# Substitutions in a minibinder against RNA polymerase subunit omega

The target is DNA-directed RNA polymerase subunit omega.

Target sequence: MARVTVDDCLKRIPNRFQMTLAAAHRARQLANGATPLVDPEKHKPTVVALKEMGAGKVGLEVLNRGQA

Starting binder sequence: SNPEDEEILEKLASLVALVDDVIKLIKKKKGAPKKLSKKDLKAKKKYQKIFGGEAKKDSKEYKKNMAELAKIAPEGKAAMEFIFQ

Predicted complex (target, then binder):
């Protein structure tokens, strides 16, 4: 059964500071109306972002979404 | 899904929210916030519990991770230094 855990996020982005920062940027996108890439299940944007990241739907590219 | 895993994910989500708040303040050139709320302090402690000692300041892992972060997101480095100092 597929479920998203903190370990899944760390496997994809081992640098926990980068992982947490990327999730924060993604959560802001979701709060501003971006379409969730997983079933949000009434979770707040921070949880949804972490679920997306652990499922492999989003990664460090979110930190580079804007050109400097 | 495993309820314990979901609870741990929710605790990390609180830290993610704190990071987002601190980054917003830094970008507005207001500087880092002077104190953290009780919820924010609990999120910080939960994050350290989830990740073990690697968030401990001056550890080899802390220094490596912070250096890598600075190369791609300097504002993110500042936010993490504020939160984990």
């Amino acid at each position: 059964m597929a479920r998203v855990t903190v370990d899944d996020c760390l496997k994809r982005i081992p640098n926990r500071f980068q992982m947490t920062l990327a999730a924060a940027h993604r959560a802001r996108q979701l709060a501003n109306g971006a379409t969730p890439l997983v079933d949000p299940e009434k979770h707040k944007p921070t949880v949804v972002a972490l679920k997306e990241m652990g499922a492999g739907k989003v990664g460090l590219e979110v930190l580079n979404r804007g050109q400097a | 899904s495993n309820p314990e895993d979901e609870e741990i994910l929710e605790k990390l989500a609180s830290l993610v929210a704190l990071v987002d708040d601190v980054i917003k303040l830094i970008k507005k050139k207001k500087g880092a916030p002077k104190k953290l709320s009780k919820k924010d302090l609990k999120a910080k402690k939960k994050y350290q519990k989830i990740f073990g000692g690697e968030a401990k300041k001056d550890s080899k892992e802390y220094k490596k991770n912070m250096a890598e972060l600075a190369k791609i997101a300097p504002e993110g480095k500042a936010a993490m230094e504020f939160i984990f100092q």

Every structure and outcome here is a computed prediction, and none has been tested by experiment.

What happens to binding in the Ser1Glu, Met66Tyr variant?

Result: It is predicted to go down. In the starting binder, Ser1 rests against target Arg3, and Met66 in helix 3 lies on target Phe17. The variant cannot be placed reliably, so its new contacts are unknown. Tyrosine may fit less easily than flexible methionine, but either substitution could be responsible. The starting design remains the template, the best design so far, on which each step builds.

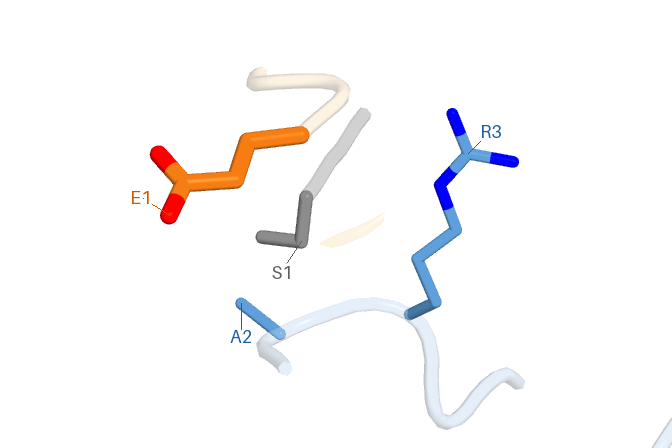
Ser1Glu beside target Ala2 and Arg3, with the old side chain gray, the new one orange and target residues blue. These views use one predicted model apiece and draw its polar contacts as dashes; only those that persist from model to model count as bonds in the text.

Would the Asp20Glu, Glu54Trp variant bind the target less well than the template?

Result: No, it is expected to bind about as well. In helix 1, the longer Glu20 keeps the salt bridge to target Arg28. Loop residue 54 loses its salt bridge to target Arg16, but tryptophan still lies against that arginine, and its broad ring may compensate. Neither substitution is kept.

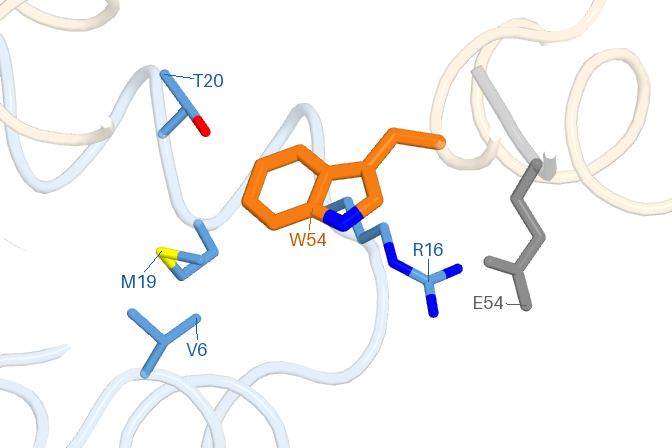
Glu54Trp with target Val6, Arg16, Met19 and Thr20.

How, do Ala13Glu and Ile72Asn change binding?

Result: They erode predicted binding and are dropped. Ala13 in helix 1 sits against target Thr46 and Val47, while Ile72 in helix 3 meets target Gln18 and Leu63. The variant's position is uncertain, but both substitutions bring polar groups to largely nonpolar contacts, where shedding water could be costly.

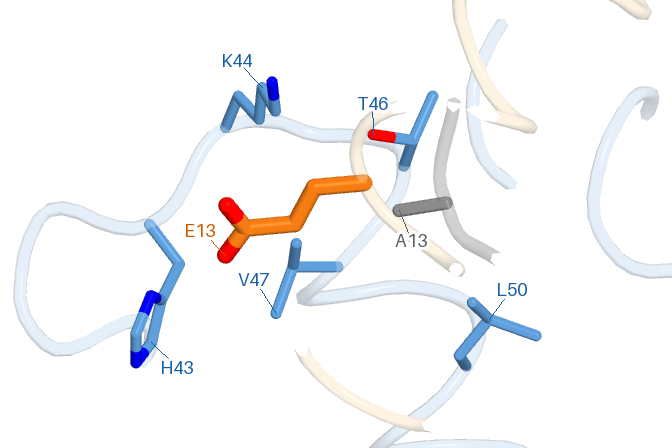
Ala13Glu, overlaid on the earlier pose, near target Thr46, Val47 and Leu50.

Would Asp5Thr, Met66Val and Glu68Asn make the binder better?

Result: Probably not; the prediction looks worse, and the template stands. Binder Asp5 touches target Thr5, Met66 touches target Phe17, and Glu68 hydrogen-bonds to target Asn15. Shorter side chains at 66 and 68 might fall short of their partners, though there is no dependable model of the new complex to confirm it.

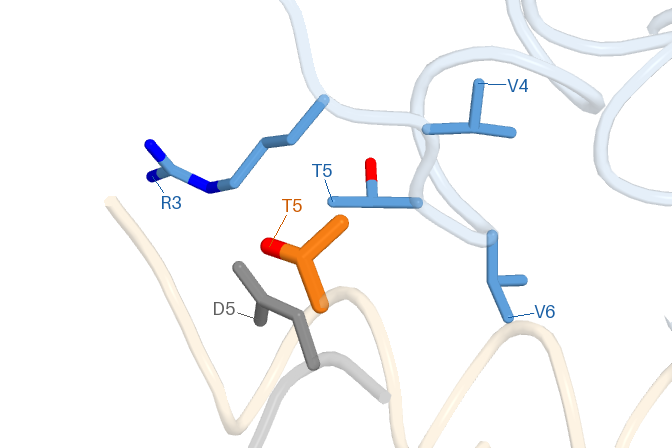
Asp5Thr, overlaid on the earlier pose, beside target Arg3 through Val6.

How do Pro3Glu and Glu6Asp change affinity for the target?

Result: They are predicted to raise it. Both lie early in helix 1. Position 3 has no lasting target contact before or after, while position 6 switches its salt bridge from target Lys51 to target Arg3. Elsewhere, binder Val19 gains contact with target Thr20, and binder Phe51 loses target Met19. The shorter acid may suit pairing with Arg3, although Glu3 could contribute indirectly. Both substitutions enter the template.

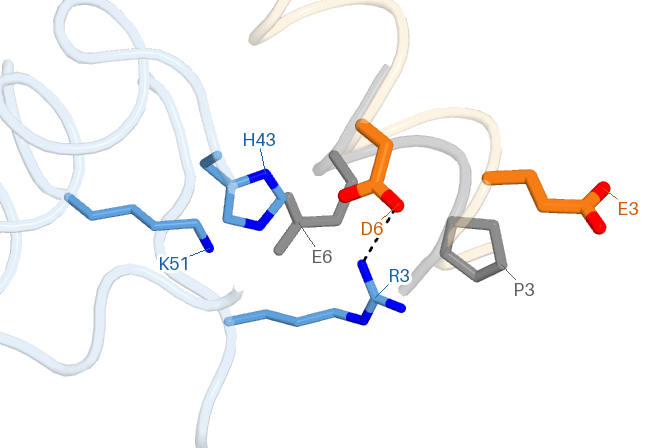
Glu6Asp and Pro3Glu with target Arg3, His43 and Lys51.

What happens to binding in the Lys24Leu, Asn65Thr variant?

Result: It likely stays put, according to the prediction. In helix 1, Lys24 leans on target Arg28, which leucine only grazes. In helix 3, Thr65 still hydrogen-bonds to target Asn15 and touches target Phe17, while its other packing moves from Asn15 to Gln18. Binder Val19 loses target Thr20 and Leu21. The gains and losses may cancel, and the template is unchanged.

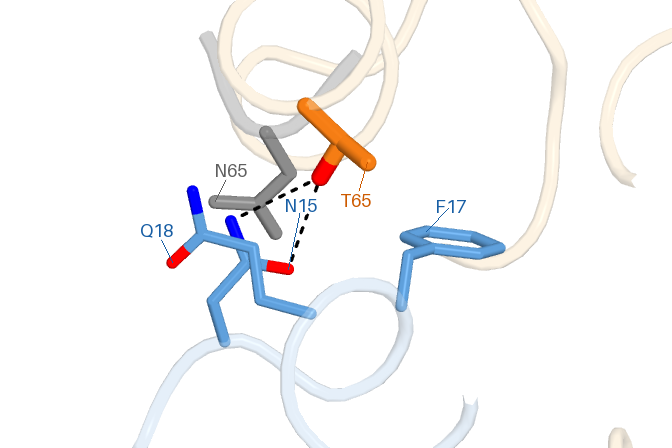
Asn65Thr near target Asn15, Phe17 and Gln18, with the old binder overlaid on the new pose.

Would the Ala13Leu, Val16Tyr, Phe51Arg variant bind less well than the template?

Result: Yes, far less well in the prediction, and it is discarded. Val16 in helix 1 nestles among target Ala23, Ala24, Thr46 and Leu50, with binder Ala13 also against Thr46. Phe51 in helix 2 covers target Val6, Leu10 and Arg16. No trustworthy arrangement emerges for the variant. Plausibly, the larger residues crowd helix 1, while Arg51 puts a positive charge on a greasy patch beside another arginine.

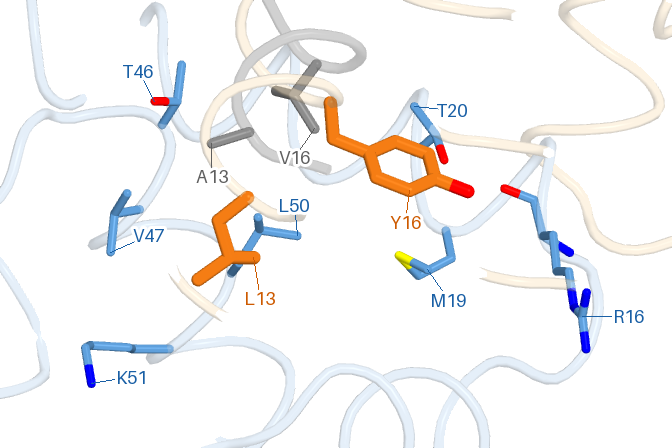
Ala13Leu and Val16Tyr, overlaid on the earlier pose, near target Thr20, Thr46, Val47 and Leu50.

In brief, how do Tyr47Leu and Met80Val change binding?

Result: They weaken computed binding and are not kept. Tyr47 in helix 2 brushes target Arg16, Phe17 and Thr20, whereas leucine makes no consistent contact. Met80 in helix 4 spans target Phe17, Thr20 and Leu21, but valine reaches only Phe17. Binder Phe51 also loses target Val6. The smaller side chains seem to leave this surface poorly covered.

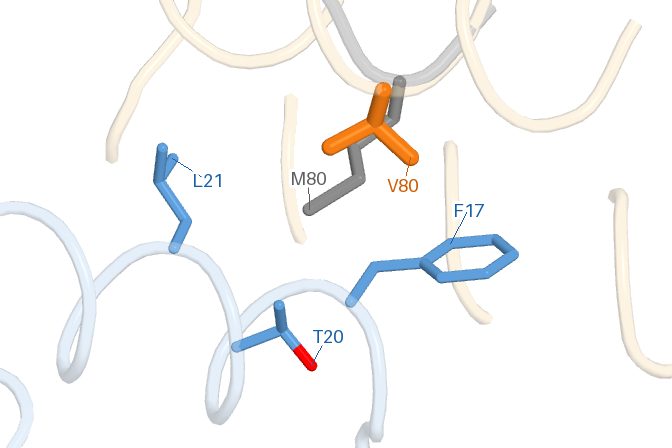
Met80Val with target Phe17, Thr20 and Leu21.

Would Met66Val and Glu68Met make the binder better?

Result: Probably not; it is predicted to be far worse, so the template stays. Binder Met66 contacts target Phe17, and Glu68 has a hydrogen bond to target Asn15 and a backbone hydrogen bond with target Gln18. The new contacts are unresolved, but valine has less reach and methionine lacks glutamate's carboxylate. Met66Val has now appeared in two losing steps, though never alone.

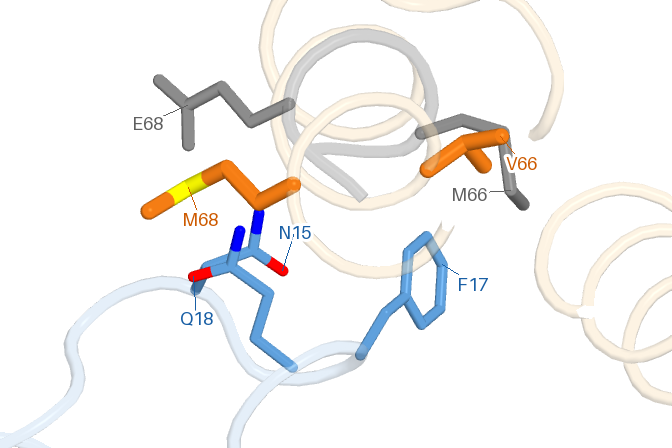
Glu68Met and Met66Val, overlaid on the earlier pose, near target Asn15, Phe17 and Gln18.

How do Ala13Phe and Tyr47Thr change affinity?

Result: They are expected to lower it, and both are dropped. Binder Ala13 sits against target Thr46, and Tyr47 skims target Arg16, Phe17 and Thr20. The variant has no well-defined placement. Glutamate, leucine and phenylalanine at 13 have all accompanied losses, suggesting limited room, although each came with other substitutions.

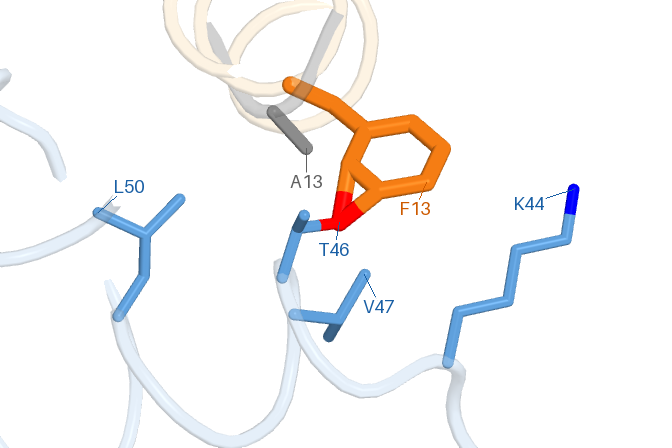
Ala13Phe with target Lys44, Thr46, Val47 and Leu50.

What happens to binding in the Lys24Leu, Glu68Phe variant?

Result: Modelled binding stays about level, and the template holds. Leu24 again makes only glancing contact with target Arg28. Phe68 gives up glutamate's hydrogen bonds with target Asn15 and Gln18 and rests on Gln18 instead. Those bonds therefore look replaceable, which shifts suspicion toward Met66Val in the earlier losses without proving the case.

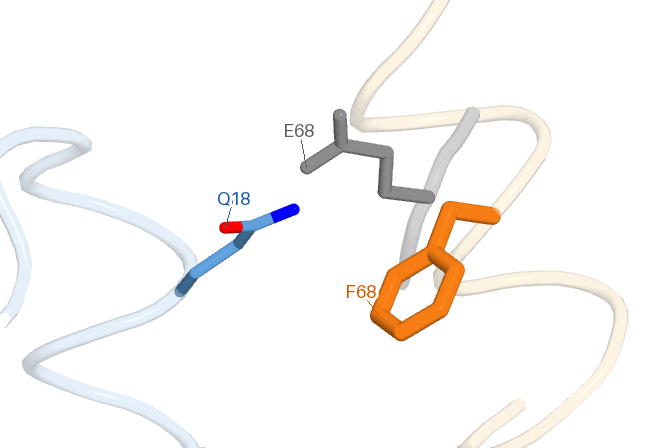
Glu68Phe beside target Gln18, with the old binder overlaid on the new pose.

Would the Asp5Arg, Ile8Pro variant bind less well than the template?

Result: No, predicted binding is about the same. In helix 1, Arg5 loses aspartate's contact with target Thr5, and Pro8 scarcely reaches target Val6, where isoleucine was seated. Binder Ile50 picks up Val6, however, and binder Tyr47 and Phe51 gain packing against target Phe17 and Met19, respectively. Helix 2 may be making up the difference. Neither substitution is carried forward.

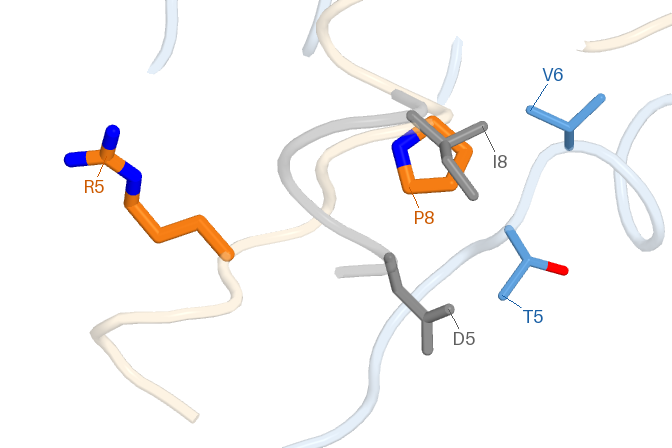
Ile8Pro and Asp5Arg with target Thr5 and Val6.

Put briefly, what do Asp6Leu and Tyr62Phe do to binding?

Result: They sharply erode predicted binding and are discarded. Leucine cannot form the salt bridge that binder Asp6 makes with target Arg3. Tyr62 in helix 3 lies against target Phe17, and phenylalanine keeps its ring but lacks its hydroxyl. The lost charge seems the likelier cause, but with the variant's position unsettled, the hydroxyl cannot be ruled out.

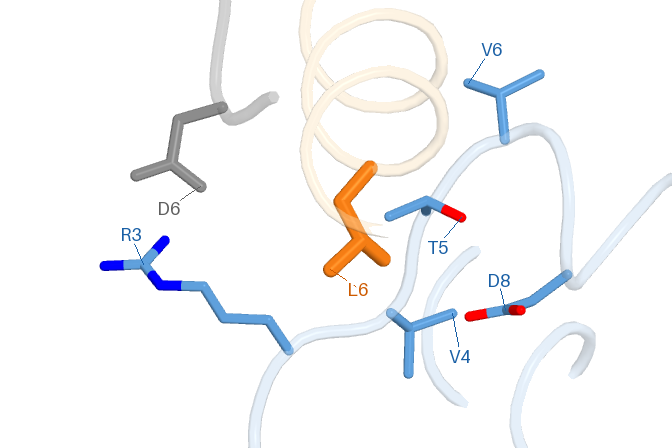
Asp6Leu, overlaid on the earlier pose, near target Arg3, Thr5 and Asp8.

Would Asp6Glu, Val16Ile and Glu75Asp make the binder better?

Result: Probably not; it looks worse in the prediction, and the template stands. Returning position 6 to glutamate loses the salt bridge to target Arg3. Ile16 keeps valine's contacts with target Ala23, Ala24, Thr46 and Leu50, but nearby binder Val19 loses target Thr20 and Leu21. Position 75 in helix 4 has no stable contact either way. The acid's length at 6 may matter, as may the extra bulk at 16.

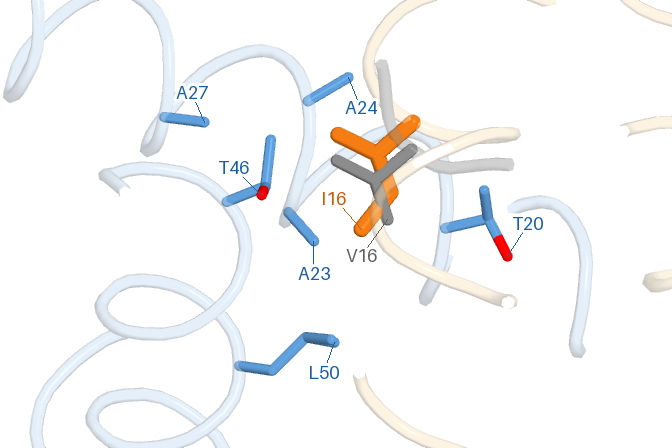
Val16Ile among target Ala23, Ala24, Thr46 and Leu50.

How do Glu54Lys and Met80Phe change affinity?

Result: They probably leave computed affinity unchanged, and neither is kept. Lys54 still touches target Arg16, but like charges replace the salt bridge. Phe80 retains target Phe17 and Thr20 while losing Leu21, and binder Val19 also loses packing. The contacts do not readily explain why this costs so little.

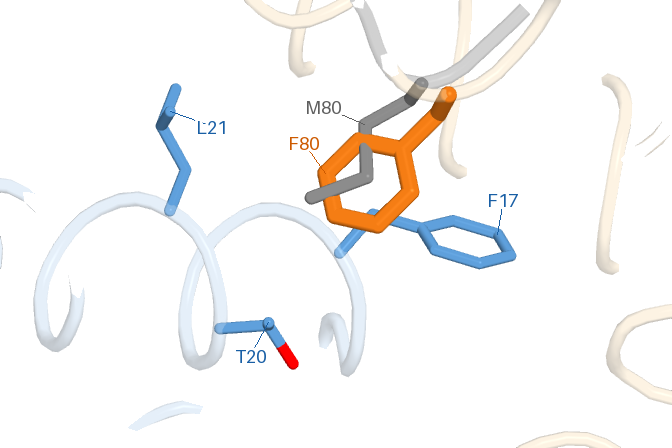
Met80Phe with target Phe17, Thr20 and Leu21.

What happens to binding in the Ile8Asp, Ile50Leu, Glu75Lys variant?

Result: It is predicted to go up greatly. Asp8 largely withdraws from target Val6, while binder Leu50 in helix 2 settles against it, where Ile50 had no steady contact. Lys75, like the glutamate before it, has no consistent partner. Elsewhere, binder Asn2 gains a backbone hydrogen bond with target Arg3, and binder Ile72 reaches target Leu60.

Leucine's different branching may suit Val6, but a similar handover from position 8 to 50 brought no gain in the Ile8Pro step, so that contact is an incomplete explanation. All three substitutions enter the template, and none can take sole credit.

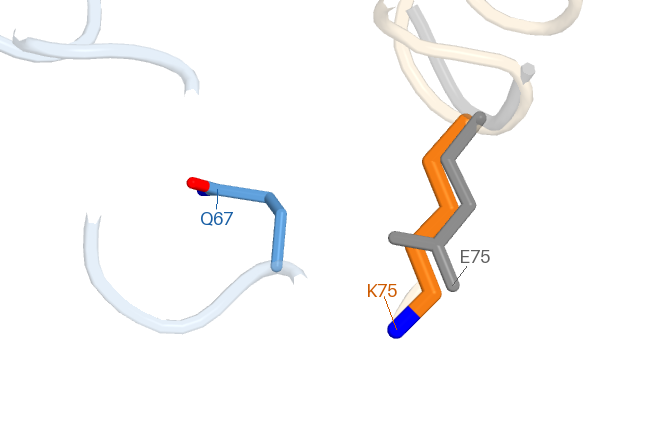
Glu75Lys with target Gln67.

Would the Asp8Val, Leu69Arg, Ile72Asn variant bind less well than the template?

Result: Yes, it is expected to bind far less well, and it is dropped. Binder Asp8 only skims target Val6, but Leu69 in helix 3 covers target Phe17 and Gln18, and Ile72 meets target Gln18 and Leu60. The new interface cannot be modelled with confidence. Making this nonpolar face charged and polar is a plausible cause, consistent with the earlier loss involving Ile72Asn.

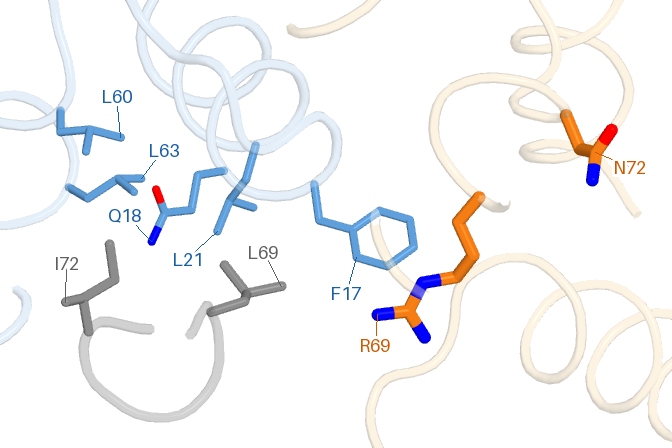
Leu69Arg and Ile72Asn, overlaid on the earlier pose, near target Phe17, Gln18, Leu21, Leu60 and Leu63.

In short, how do Ile23Leu and Glu81Asp change binding?

Result: They boost predicted binding. In helix 1, Leu23 keeps isoleucine's contact with target Leu21 and adds target His25. Position 81 in helix 4 has no regular target contact with either acid, and binder Ile72 loses target Leu60. Leucine branches farther from the backbone and favors helices, which may explain the gain, though an indirect effect of Asp81 remains possible. Both join the template.

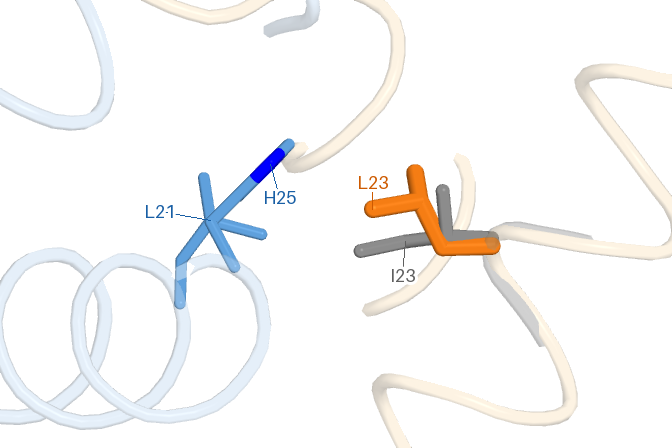
Ile23Leu with target Leu21 and His25.

Would Glu54Gln and Pro74Tyr make the binder better?

Result: Probably not; the prediction is far worse, and neither is kept. Binder Glu54 forms a salt bridge with target Arg16, and Pro74, at the start of helix 4, grazes target Ala68. The variant's contacts are too uncertain to read. Since variants with tryptophan or lysine at 54 tolerated losing that bridge, suspicion falls on replacing the proline, which may shape the turn into its helix.

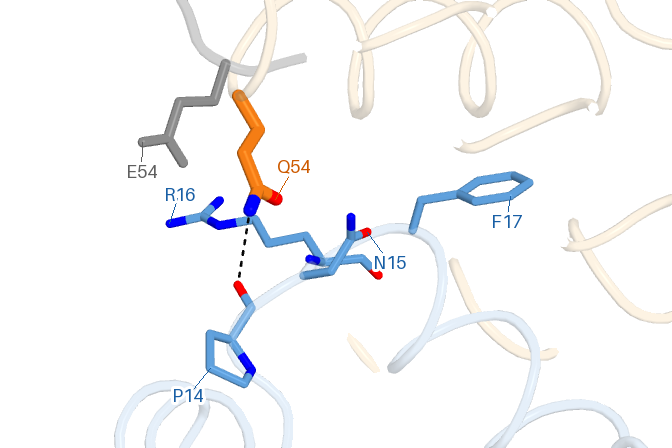
Glu54Gln with target Pro14, Asn15, Arg16 and Phe17.

The best design overall carries Pro3Glu, Glu6Asp, Ile8Asp, Ile23Leu, Ile50Leu, Glu75Lys and Glu81Asp. It is predicted to bind far better than the starting design, and its interface is modelled with confidence. In this complex, binder Lys75 and Gly76 also make backbone-to-backbone hydrogen bonds with target Ala68.

Final binder sequence: SNEEDDEDLEKLASLVALVDDVLKLIKKKKGAPKKLSKKDLKAKKKYQKLFGGEAKKDSKEYKKNMAELAKIAPKGKAAMDFIFQ

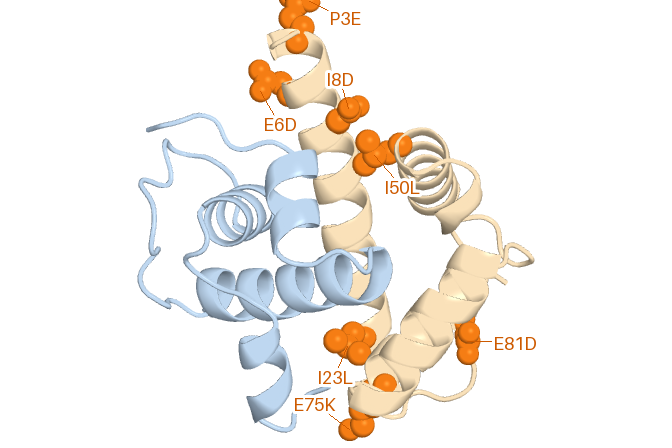
The final complex, with the target pale blue, the binder pale orange and side chains that differ from the start as orange spheres.

For this target, the predictions favor a broad nonpolar face with closely fitted side chains. Along binder helix 1, Leu9, Leu12, Leu15, Val16, Val19 and Leu23 cover a surface that includes target Val6, Met19, Thr20, Leu21, Ala24 and Leu50. Binder Leu50 and Phe51 close over target Val6. Target Phe17 is surrounded by the binder's aromatic or long nonpolar Tyr62, Met66, Leu69, Met80 and Phe84, with Ile72 alongside on target Gln18.

Around that face, the predictions favor acids opposite target arginines, especially aspartate at binder position 6 for Arg3. Either acid at 20 can pair with target Arg28, while the bridge from binder Glu54 to target Arg16 appears dispensable. Binder positions 8, 24, 65 and 68 also tolerate some change.

Because the substitutions came in groups, the cautions are inferences. The predictions argue against enlarging binder residues 13 and 16, shortening the methionines at 66 and 80 to valine, shrinking Tyr47, putting charged or polar side chains at 51, 69 and 72, and giving up Asp6 or Pro74.